# Reading a nanobody interface, one swap at a time

The target is a WYL domain-containing protein from Pirellulaceae, and the binder is a nanobody, with residues numbered sequentially along each chain shown.

Target sequence: MNRIKSSQQASSRSHAISRVRQQVSKAMRDPDRWVIRITYRDADGVVTDRRVSPTRWKNDYLFRALCTGRGDHRQFDIRRIESIKLDNAADVLMHEGVIKK

Starting nanobody sequence: QVQLQESGGGLVQAGGSLRLSCAASGSIYRIFAMGWYRQAPGKEREFVAGISRSQTAVYADSVKGRFTISRDNAKNTVYLQMNSLKPEDTAVYYCAVLAPLRSSSGTTLGGLEIYWGQGTQVTVSS

Structure prediction before any mutation:
Amino acid sequence: MNRIKSSQQASSRSHAISRVRQQVSKAMRDPDRWVIRITYRDADGVVTDRRVSPTRWKNDYLFRALCTGRGDHRQFDIRRIESIKLDNAADVLMHEGVIKK
Amino acid sequence: QVQLQESGGGLVQAGGSLRLSCAASGSIYRIFAMGWYRQAPGKEREFVAGISRSQTAVYADSVKGRFTISRDNAKNTVYLQMNSLKPEDTAVYYCAVLAPLRSSSGTTLGGLEIYWGQGTQVTVSS
């Protein structure tokens, strides 16, 4: 029976992913109160800071969300989220109005 | 396309009160947050107050205790009650709305964007 090398590292990633999933789900269940602010690494390795309103899960890792600055719903992979914070939707207005200027 | 209509501005004596309103209409899917910015002559536009759809409010420090924001979710309207007004509150007040819009076909949604009203003048005389 082969064991995954670095089983402690795999367990740490599993806990980190589980915490991200909980935060995404919390914002999804109460979108009138919460959005999430994430740093997100795309497939090309580019990291961006985004505020999004999650709408539904596609599977255990992929969710769809309304995103600032872009067109339709976008798909996100929680394994590519490097940081996550729940923000009040009014905080988005406060921060994005200043920053976009 | 979204339309924001501010009203309630005007001239008032220091210590007085005004109530601003802003009604949002157009191809709006959902208004996540509404609020107010202001811009005095020669100054940069600054945040005044914002309120989420869940009725959680955030205020700039300069207006806390004097201004109260509220919203009517059914009417897509935000209000700013401004009490104990000071000459320093003189500015053009802009309604700001965080929302995605539906496409003209109605089949897709845009992203979360901030839409701005045309502004309403508030002048506080000493």
């Amino acid at each position: 029976m082969n064991r995954i090398k670095s089983s402690q590292q795999a367990s740490s990633r599993s806990h980190a992913i589980s915490r991200v999933r909980q935060q995404v789900s919390k914002a999804m269940r109460d979108p009138d109160r919460w959005v999430i602010r994430i740093t997100y690494r795309d497939a090309d390795g580019v990291v961006t800071d985004r505020r999004v309103s999650p709408t539904r899960w596609k599977n255990d890792y992929l969710f769809r969300a309304l995103c600032t600055g872009r067109g339709d719903h976008r798909q996100f992979d929680i394994r590519r989220i490097e940081s996550i914070k729940l923000d009040n939707a009014a905080d988005v207005l406060m921060h994005e109005g200043v920053i976009k200027k | 396309q979204v339309q924001l209509q501010e009203s309630g501005g005007g001239l008032v004596q220091a210590g007085g009160s005004l109530r601003l309103s802003c009604a949002a209409s157009g191809s709006i899917y959902r208004i996540f947050a509404m609020g107010w910015y202001r811009q005095a002559p020669g100054k940069e536009r600054e945040f005044v107050a914002g309120i989420s759809r869940s009725q959680t409010a955030v205020y700039a420090d300069s207006v806390k205790g004097r201004f109260t924001i509220s919203r009517d979710n059914a009417k897509n309207t935000v209000y700013l009650q401004m009490n104990s007004l000071k000459p320093e509150d003189t500015a053009v007040y802009y309604c700001a709305v965080l929302a995605p819009l539906r496409s003209s076909s109605g089949t897709t949604l845009g992203g979360l964007e901030i839409y701005w009203g045309q502004g309403t003048q508030v002048t506080v005389s000493s």

Nothing here has been measured in a lab: the structures are modelled, and each effect is called from how a structure prediction model rates the interface.

## CDR2 and the Gly110 turn

The first step joins Thr56Leu in CDR2 to Gly110Pro in CDR3. So here's the deal with the Thr56Leu + Gly110Pro variant: it is predicted to bind the target worse than the parent sequence, here the starting nanobody. Thr56 hydrogen-bonds to the target's Asn88 and rests against it. Leu56 still rests against Asn88 and reaches the target's Arg33, but the hydrogen bond is gone. Pro110 adds only light touches to the target's Asp72 and His73. Leucine's side chain cannot hydrogen-bond, which may be part of the cost. The parent sequence stays as it was.

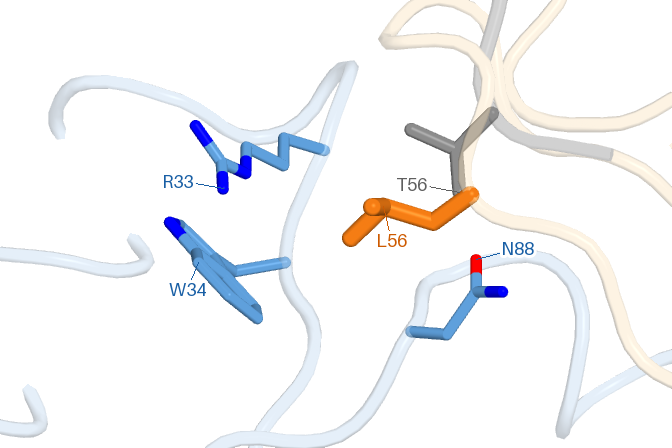
Thr56Leu in close-up, with the old side chain gray, the new one orange, and the target's Arg33, Trp34 and Asn88 blue. Only one of the repeated predictions is pictured each time, with dashes for its possible hydrogen bonds; the description keeps to bonds found in a majority of the models.

Next comes Gly50Val in CDR2 with Gly110Ser in CDR3. In comparison to the parent sequence, the binder carrying Gly50Val + Gly110Ser shows a predicted loss of affinity for the target. Gly50 only grazes the target's Ala90 and Leu93, while Val50 sits firmly against both. Ser110 makes the same light contacts as glycine, with the target's Leu66 and Gly71. Elsewhere, binder Ser54 loses its backbone hydrogen bond with the target's Asp32 and its contact with Arg33. Valine's added bulk may disturb CDR2, but the pair can't be separated. Neither swap is kept.

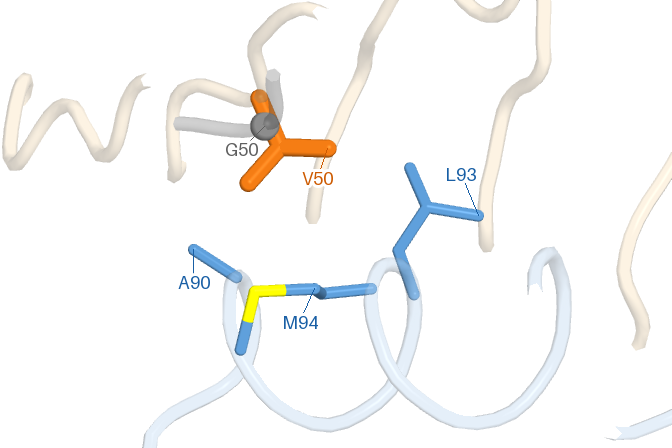
Gly50Val beside the target's Ala90, Leu93 and Met94.

Gly110Ser returns, this time with Ser54Ala in CDR2. Binding by the Ser54Ala + Gly110Ser variant is predicted to surpass that of the parent sequence. The side chain of Ser54 hydrogen-bonds to the backbone of the target's Asp32, and alanine gives that up. Ala54 keeps the backbone-to-backbone bond with Asp32 and the packing against Asp32 and Arg33. Ser110 again touches the target lightly, and binder Ala33 loses its contact with the target's Ala89. On paper that is a net loss of contacts, so they don't explain the gain. Both swaps carry forward.

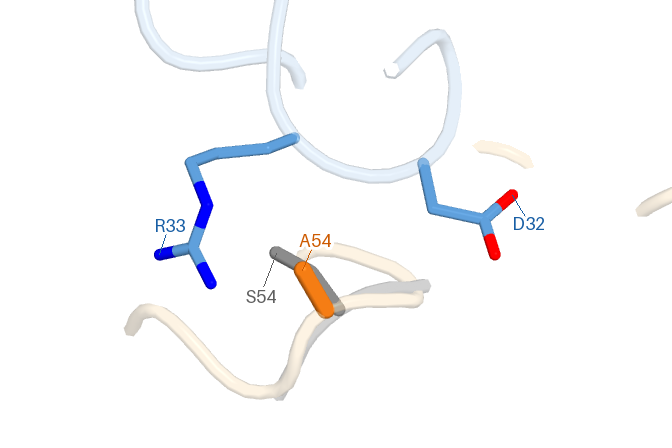
Ser54Ala beside the target's Asp32 and Arg33.

## CDR1, CDR2 and the Gly111 backbone

This step pairs Ala33Thr in CDR1 with Arg53Thr in CDR2. So here's the deal with the Ala33Thr + Arg53Thr variant: it is predicted to bind the target far worse. In the parent sequence, Ala33 sits against the target's Leu93, and Arg53 forms a salt bridge with Asp32. The model finds no placement of the variant it can trust, so there are no new contacts to read and no way to say which swap does the harm. The parent sequence stands.

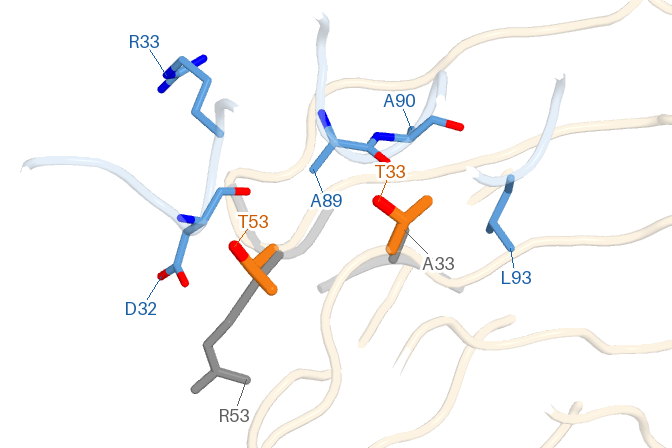
Ala33Thr and Arg53Thr, with the variant laid onto the earlier design's pose, near the target's Asp32, Arg33, Ala89, Ala90 and Leu93.

Now Phe32His in CDR1 meets Gly111Asp in CDR3. In comparison to the parent sequence, the binder carrying Phe32His + Gly111Asp shows a predicted loss of affinity for the target. Phe32 covers the target's Ser53 and Leu66. His32 contacts Val35 and Ser53, with a hydrogen bond to Ser53. Gly111 trades its backbone bond with the target's Gly71 for a salt bridge from Asp111 to Arg50. The whole pose shifts, binder Leu109 leaves Leu66, and binder Leu112 loses its backbone bond with Cys67. The new polar contacts probably don't repay that lost packing. Neither swap is kept.

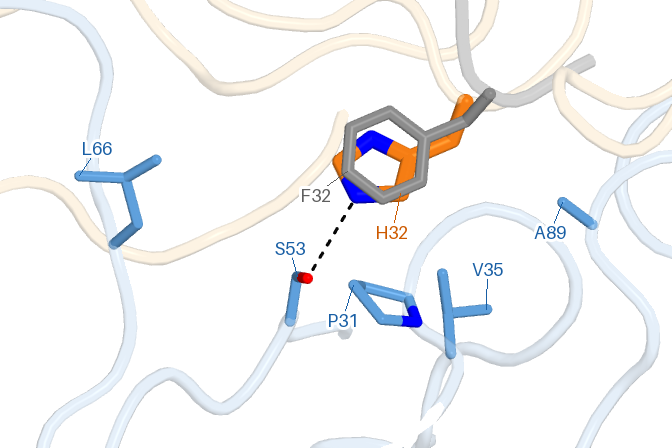
Phe32His beside the target's Pro31, Val35, Ser53, Leu66 and Ala89.

Gly111 changes again, to tyrosine, alongside Val58Trp in CDR2. Binding by the Val58Trp + Gly111Tyr variant is predicted to trail that of the parent sequence by a wide margin. Trp58 rests against the target's Met94, just as Val58 does. Tyr111 loses the backbone bond with Gly71 and merely brushes Leu66, while binder Leu109 loses its own hold on Leu66. Tyrosine is far larger than glycine and may simply not fit, though the tryptophan could contribute too. The parent sequence is unchanged.

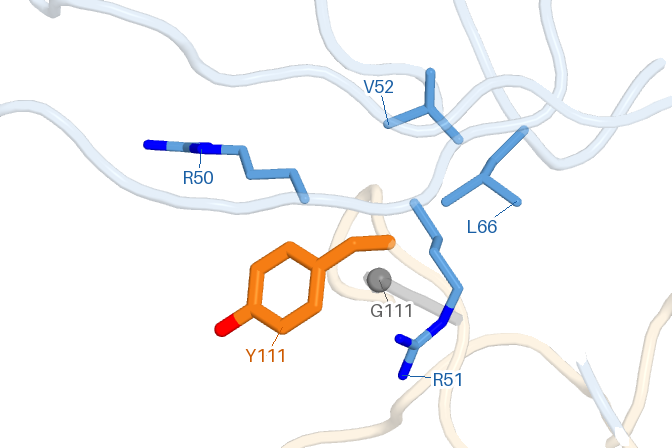
Gly111Tyr, with the old binder laid onto the new pose, near the target's Arg50, Arg51, Val52 and Leu66.

Arg53Thr gets another trial, now with Pro100Ala in CDR3. So here's the deal with the Arg53Thr + Pro100Ala variant: it is predicted to bind the target better. Thr53 still rests against the target's Asp32 but has no salt bridge, and Ala100 keeps proline's contact with Leu66. Around them, binder Tyr29 gains Leu66, Arg30 gains Pro31 and Ala33 gains Ala89. Binder Arg30 still pairs with Asp32, so a second positive charge there may be dispensable. Thr53 and Ala100 both join the parent sequence.

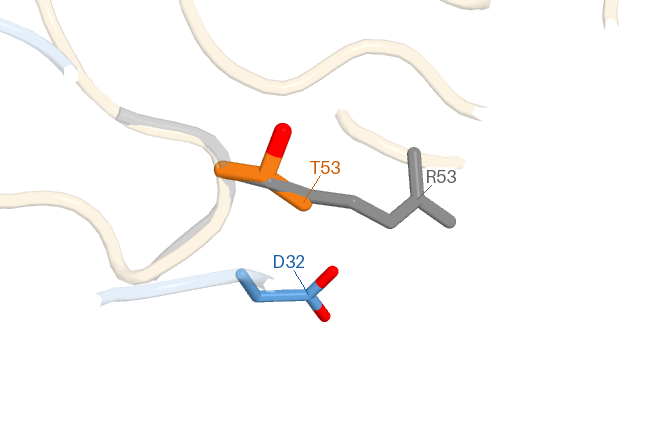
Arg53Thr beside the target's Asp32.

## The CDR1 face and the long CDR3

Phe32Leu in CDR1 is tried with Glu113Ser in CDR3. In comparison to the parent sequence, the binder carrying Phe32Leu + Glu113Ser shows essentially no predicted change in affinity for the target. Phe32 sits against the target's Pro31, Ser53 and Leu66, whereas Leu32 makes only glancing contacts in this pose. Position 113 touches the target lightly either way. Binder Ala33 also loses Ala89, and Tyr37 loses Val98. The contacts don't explain why so much lost packing costs so little. The swaps are not carried forward.

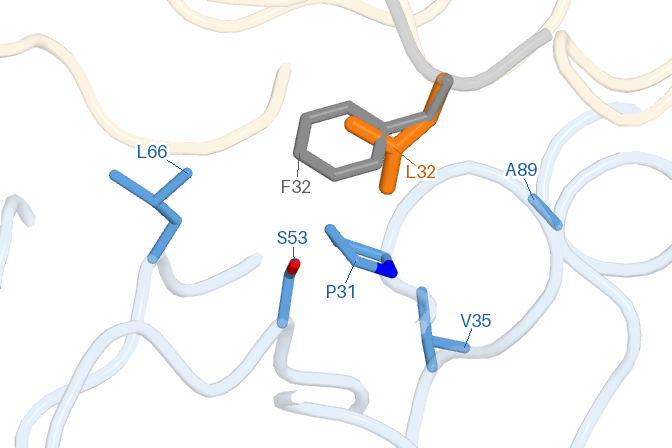
Phe32Leu beside the target's Pro31, Val35, Ser53, Leu66 and Ala89.

The next pair is Arg30Gly in CDR1 and Ile114Leu near the end of CDR3. Binding by the Arg30Gly + Ile114Leu variant is predicted to fall far short of that of the parent sequence. Arg30 rests against the target's Pro31 and forms a salt bridge with Asp32; Gly30 has no steady contact at all. Ile114 touches Leu93 and Glu96, and Leu114 keeps only Glu96. Removing the positive charge that faces Asp32 is a likely part of the loss. Arg30 and Ile114 stay.

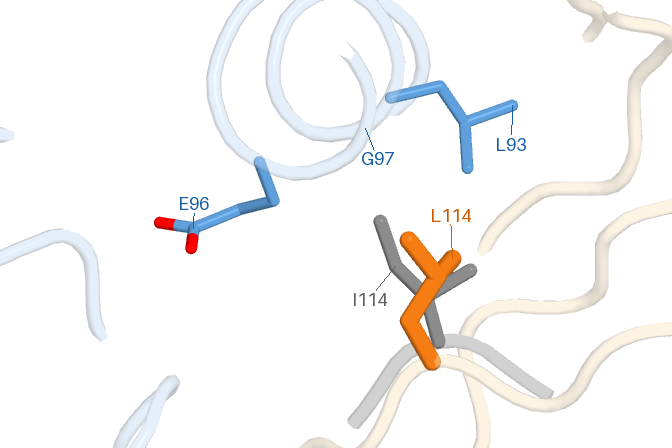
Ile114Leu beside the target's Leu93, Glu96 and Gly97.

Two CDR3 leucines change together in Leu98Ser + Leu109Phe. So here's the deal with the Leu98Ser + Leu109Phe variant: it is predicted to bind the target worse. Leu98 sits against the target's Val92, while Ser98 touches Leu93 instead. Leu109 sits against Leu66, but Phe109 turns to His73. Binder Tyr37 and Phe47 both pick up Leu93, evidently without making up the difference. Small, polar serine is a poorer match for a greasy surface, which may matter here. Both leucines remain.

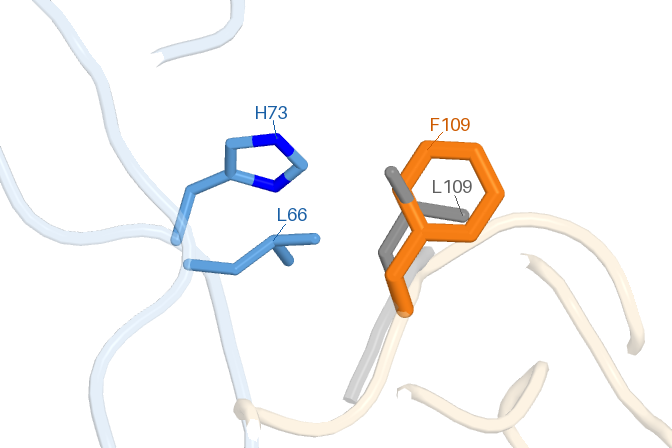
Leu109Phe beside the target's Leu66 and His73.

Leu109 is swapped again, this time to threonine, together with Met34Tyr in CDR1. In comparison to the parent sequence, the binder carrying Met34Tyr + Leu109Thr shows a predicted loss of affinity for the target. Position 34 only grazes the target's Leu93 before and after. Thr109 reduces leucine's firm contact with Leu66 to light touches there and on Gly71, Asp72 and His73. Binder Tyr37 also loses hydrogen bonds to the backbone of Met94 and Gly97. Threonine is smaller and more polar than leucine, so it probably covers Leu66 less well. The parent sequence holds.

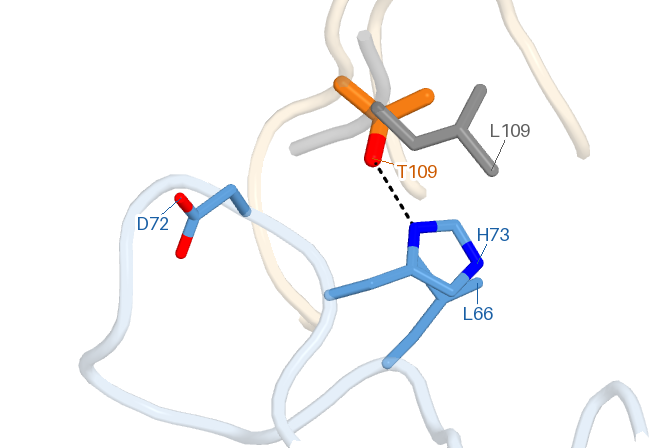
Leu109Thr beside the target's Leu66, Asp72 and His73.

## The Leu112 site and its neighbors

Val58Gln in CDR2 is joined by Leu112Lys in CDR3. Binding by the Val58Gln + Leu112Lys variant is predicted to trail that of the parent sequence badly. Gln58 gains a hydrogen bond to the target's Asp91 but gives up Ala90. Leu112 is surrounded by the target's Val52, Ser53, Leu66, Cys67 and Thr68. Lys112 hydrogen-bonds to Ser53 and keeps some of that packing, but loses Val52 and Thr68. Placing a charged group in a largely greasy site is a plausible cost. Val58 and Leu112 stay.

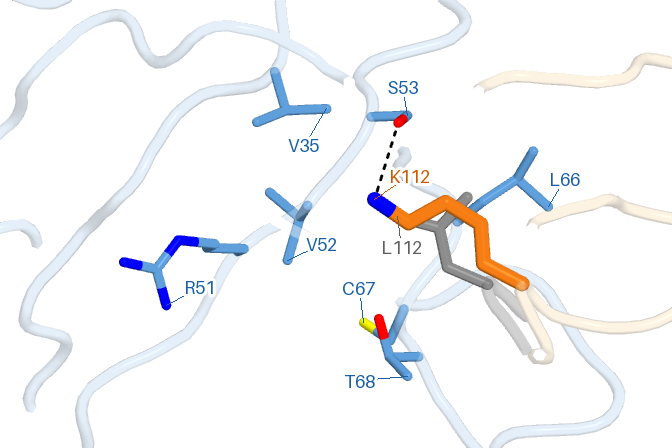
Leu112Lys beside the target's Val35, Arg51, Val52, Ser53, Leu66, Cys67 and Thr68.

Leu112 next becomes asparagine, alongside Ala33Asn in CDR1. So here's the deal with the Ala33Asn + Leu112Asn variant: it is predicted to bind the target far worse. Ala33 rests against the target's Ala89 and Leu93, and Leu112 fills the site just described. The variant has no pose the model trusts, so its contacts can't be compared. Both swaps put a polar side chain against mostly greasy neighbors, which may be the trouble. Neither is kept.

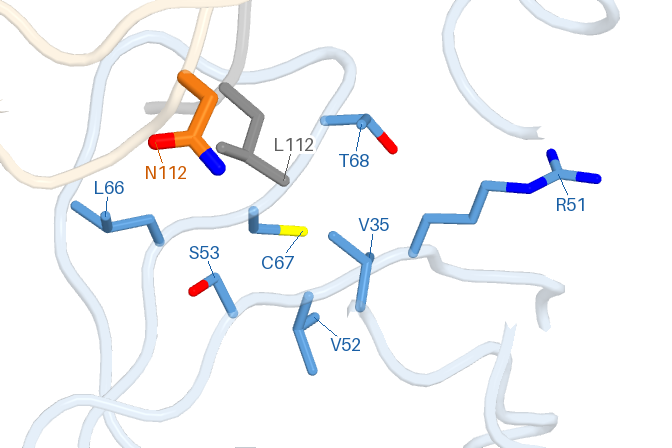
Leu112Asn, with the variant laid onto the earlier design's pose, near the target's Val35, Arg51, Val52, Ser53, Leu66, Cys67 and Thr68.

Arg30Tyr in CDR1 comes with Leu109Met in CDR3. In comparison to the parent sequence, the binder carrying Arg30Tyr + Leu109Met shows a predicted loss of affinity for the target. Tyr30 stays against the target's Pro31 and replaces the salt bridge to Asp32 with hydrogen bonds to that residue's side chain and backbone. Met109 keeps Leu66 and adds His73. Binder Thr56 loses its hydrogen bond to Asn88. Tyrosine lacks arginine's positive charge, which may be what Asp32 misses. The parent sequence remains.

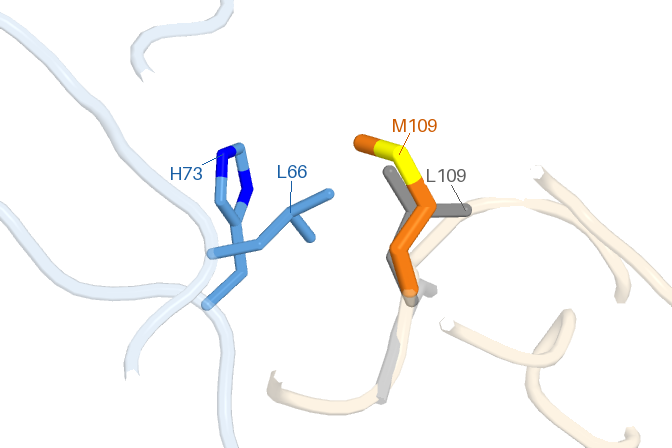
Leu109Met beside the target's Leu66 and His73.

Ala33Met in CDR1 and Ala54Val in CDR2 enlarge two small side chains. Binding by the Ala33Met + Ala54Val variant is predicted to be much weaker than that of the parent sequence. Met33 keeps the target's Leu93 but loses Ala89. Val54 loses the backbone bond with Asp32 and barely reaches Asp32 or Arg33. Binder Tyr37 also drops its hydrogen bonds to the backbone of Leu93 and Met94. The extra bulk may push the loops off their places. Both alanines stay.

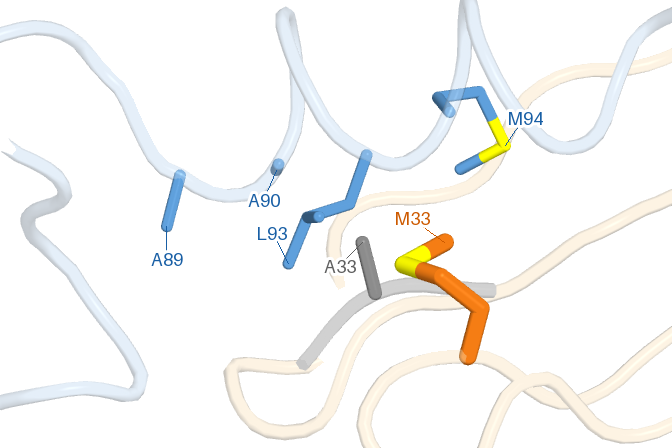
Ala33Met beside the target's Ala89, Ala90, Leu93 and Met94.

Leu98Phe and Leu112Thr both fall in CDR3. So here's the deal with the Leu98Phe + Leu112Thr variant: it is predicted to bind the target far worse. Phe98 still sits against the target's Val92. Thr112 hydrogen-bonds to the backbone of Cys67 and touches Thr68, but loses Val52, Ser53 and Leu66. Threonine is probably too small to fill leucine's site, though Phe98 may share the blame. Neither swap is kept.

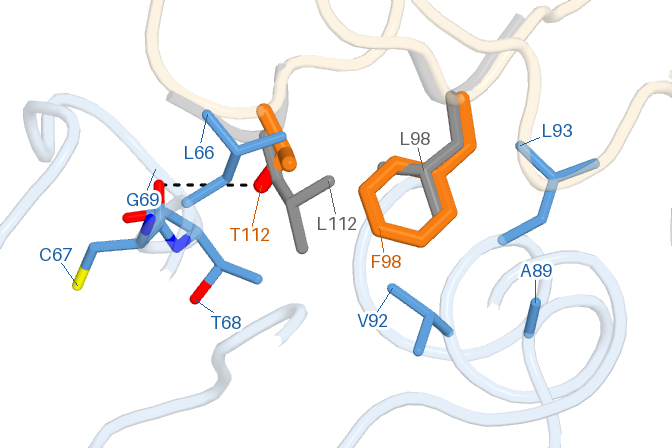
Leu112Thr and Leu98Phe beside the target's Leu66, Cys67, Thr68, Gly69, Ala89, Val92 and Leu93.

## CDR1 against the target's helix, and CDR2 beside it

Phe32Leu and Ala33Thr, each seen before with another partner, now come together in CDR1. In comparison to the parent sequence, the binder carrying Phe32Leu + Ala33Thr shows a predicted gain in affinity for the target. Leu32 leaves Pro31, Ser53 and Leu66 and settles against the target's Val35, Ala89 and Val92. Thr33 keeps Leu93, and its side chain hydrogen-bonds to the backbone of Ala89. Binder Tyr37 and Phe47 gain Leu93, while Arg30 loses its salt bridge with Asp32. The greasy contacts of Leu32 and the new hydrogen bond plausibly outweigh that loss. Both swaps carry forward.

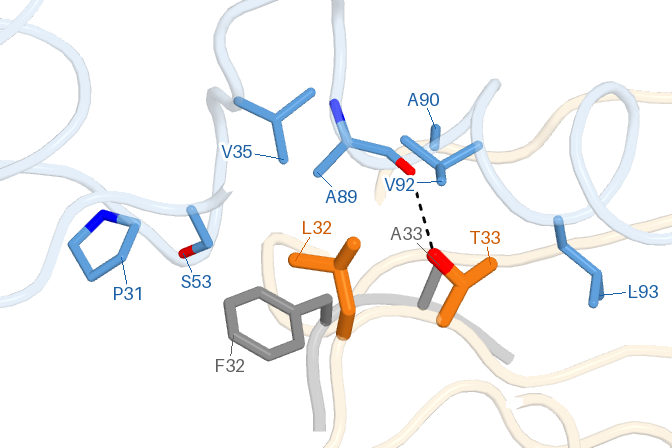
Phe32Leu and Ala33Thr beside the target's Pro31, Val35, Ser53, Ala89, Ala90, Val92 and Leu93.

Gly35Glu in CDR1 is paired with Thr56Pro in CDR2. Binding by the Gly35Glu + Thr56Pro variant is predicted to trail that of the parent sequence by a wide margin. Gly35 lightly touches the target's Leu93, and Thr56 now rests against Ala90. The model offers no trustworthy pose for the variant. A large, charged side chain replacing glycine near Leu93 is a likely problem, but proline may add to it. The parent sequence stands.

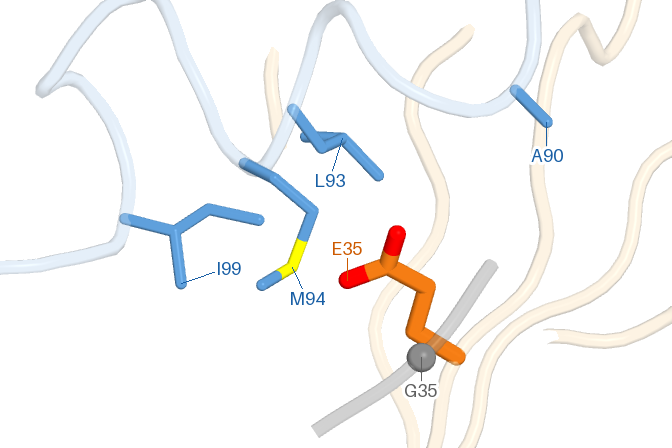
Gly35Glu beside the target's Ala90, Leu93, Met94 and Ile99.

Thr53Arg restores the original CDR2 arginine, in company with Val58Tyr. So here's the deal with the Thr53Arg + Val58Tyr variant: it is predicted to bind the target worse. Arg53 regains its salt bridge with the target's Asp32, and Tyr58 adds Asp91 and Met94 to valine's contact with Ala90. Yet binder Leu32 loses Val35 and Val92, and Leu98 loses Leu93. Tyrosine's bulk may disturb that packing, though the arginine can't be ruled out. Neither swap is kept.

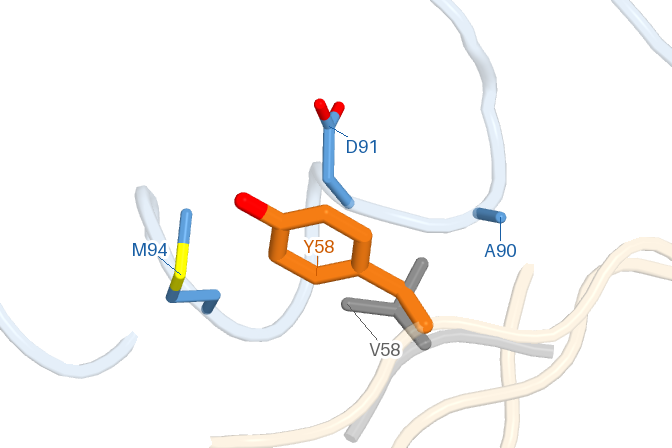
Val58Tyr beside the target's Ala90, Asp91 and Met94.

## The whole interface

The overall best is the sequence reached with Phe32Leu + Ala33Thr. It also carries Arg53Thr, Ser54Ala, Pro100Ala and Gly110Ser, and is predicted to bind far better than the starting nanobody.

Best nanobody sequence: QVQLQESGGGLVQAGGSLRLSCAASGSIYRILTMGWYRQAPGKEREFVAGISTAQTAVYADSVKGRFTISRDNAKNTVYLQMNSLKPEDTAVYYCAVLAALRSSSGTTLSGLEIYWGQGTQVTVSS

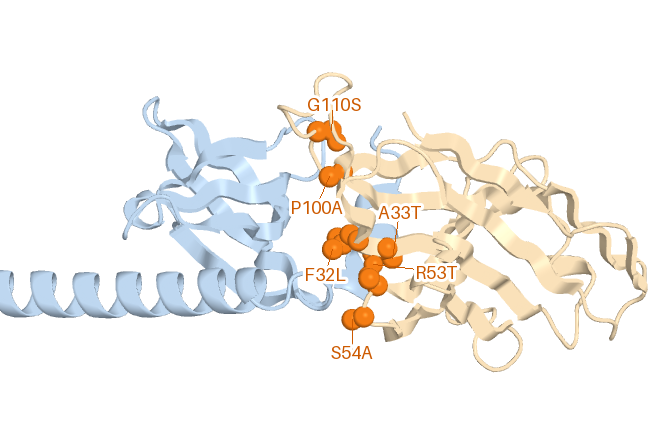
The whole final complex, with the target pale blue, the binder pale orange, and the side chains that differ from the start shown as orange spheres.

## What this target wants from a binder

The predictions favor a greasy CDR3 core. Leu112 faces the target's Leu66 and Thr68, and lysine, asparagine and threonine there all come with large predicted losses. Leu109 also covers Leu66, and phenylalanine, threonine and methionine all come with losses. Leu98 looks worth keeping against Val92 and Leu93. Each of these swaps had a partner, so the pattern is suggestive rather than proven.

In CDR1, the favored pair is leucine at 32 and threonine at 33, against the helix around Ala89, Val92 and Leu93. Threonine at 33 depends on its surroundings, since it also appears in a failed pair, while asparagine and methionine there fare badly. Arg30 is best kept near Pro31 and Asp32, even though the final model no longer shows its salt bridge.

In CDR2, small side chains do well: threonine at 53, alanine at 54 and valine at 58. More contacts or more charge there don't reliably help. Gly50, Gly35 and Gly111 are best left alone, since every larger replacement tried came with a predicted loss. The broad lesson is to fill the greasy sites with leucine, keep the tight spots small, and judge a new hydrogen bond or salt bridge by what the rest of the interface gives up for it.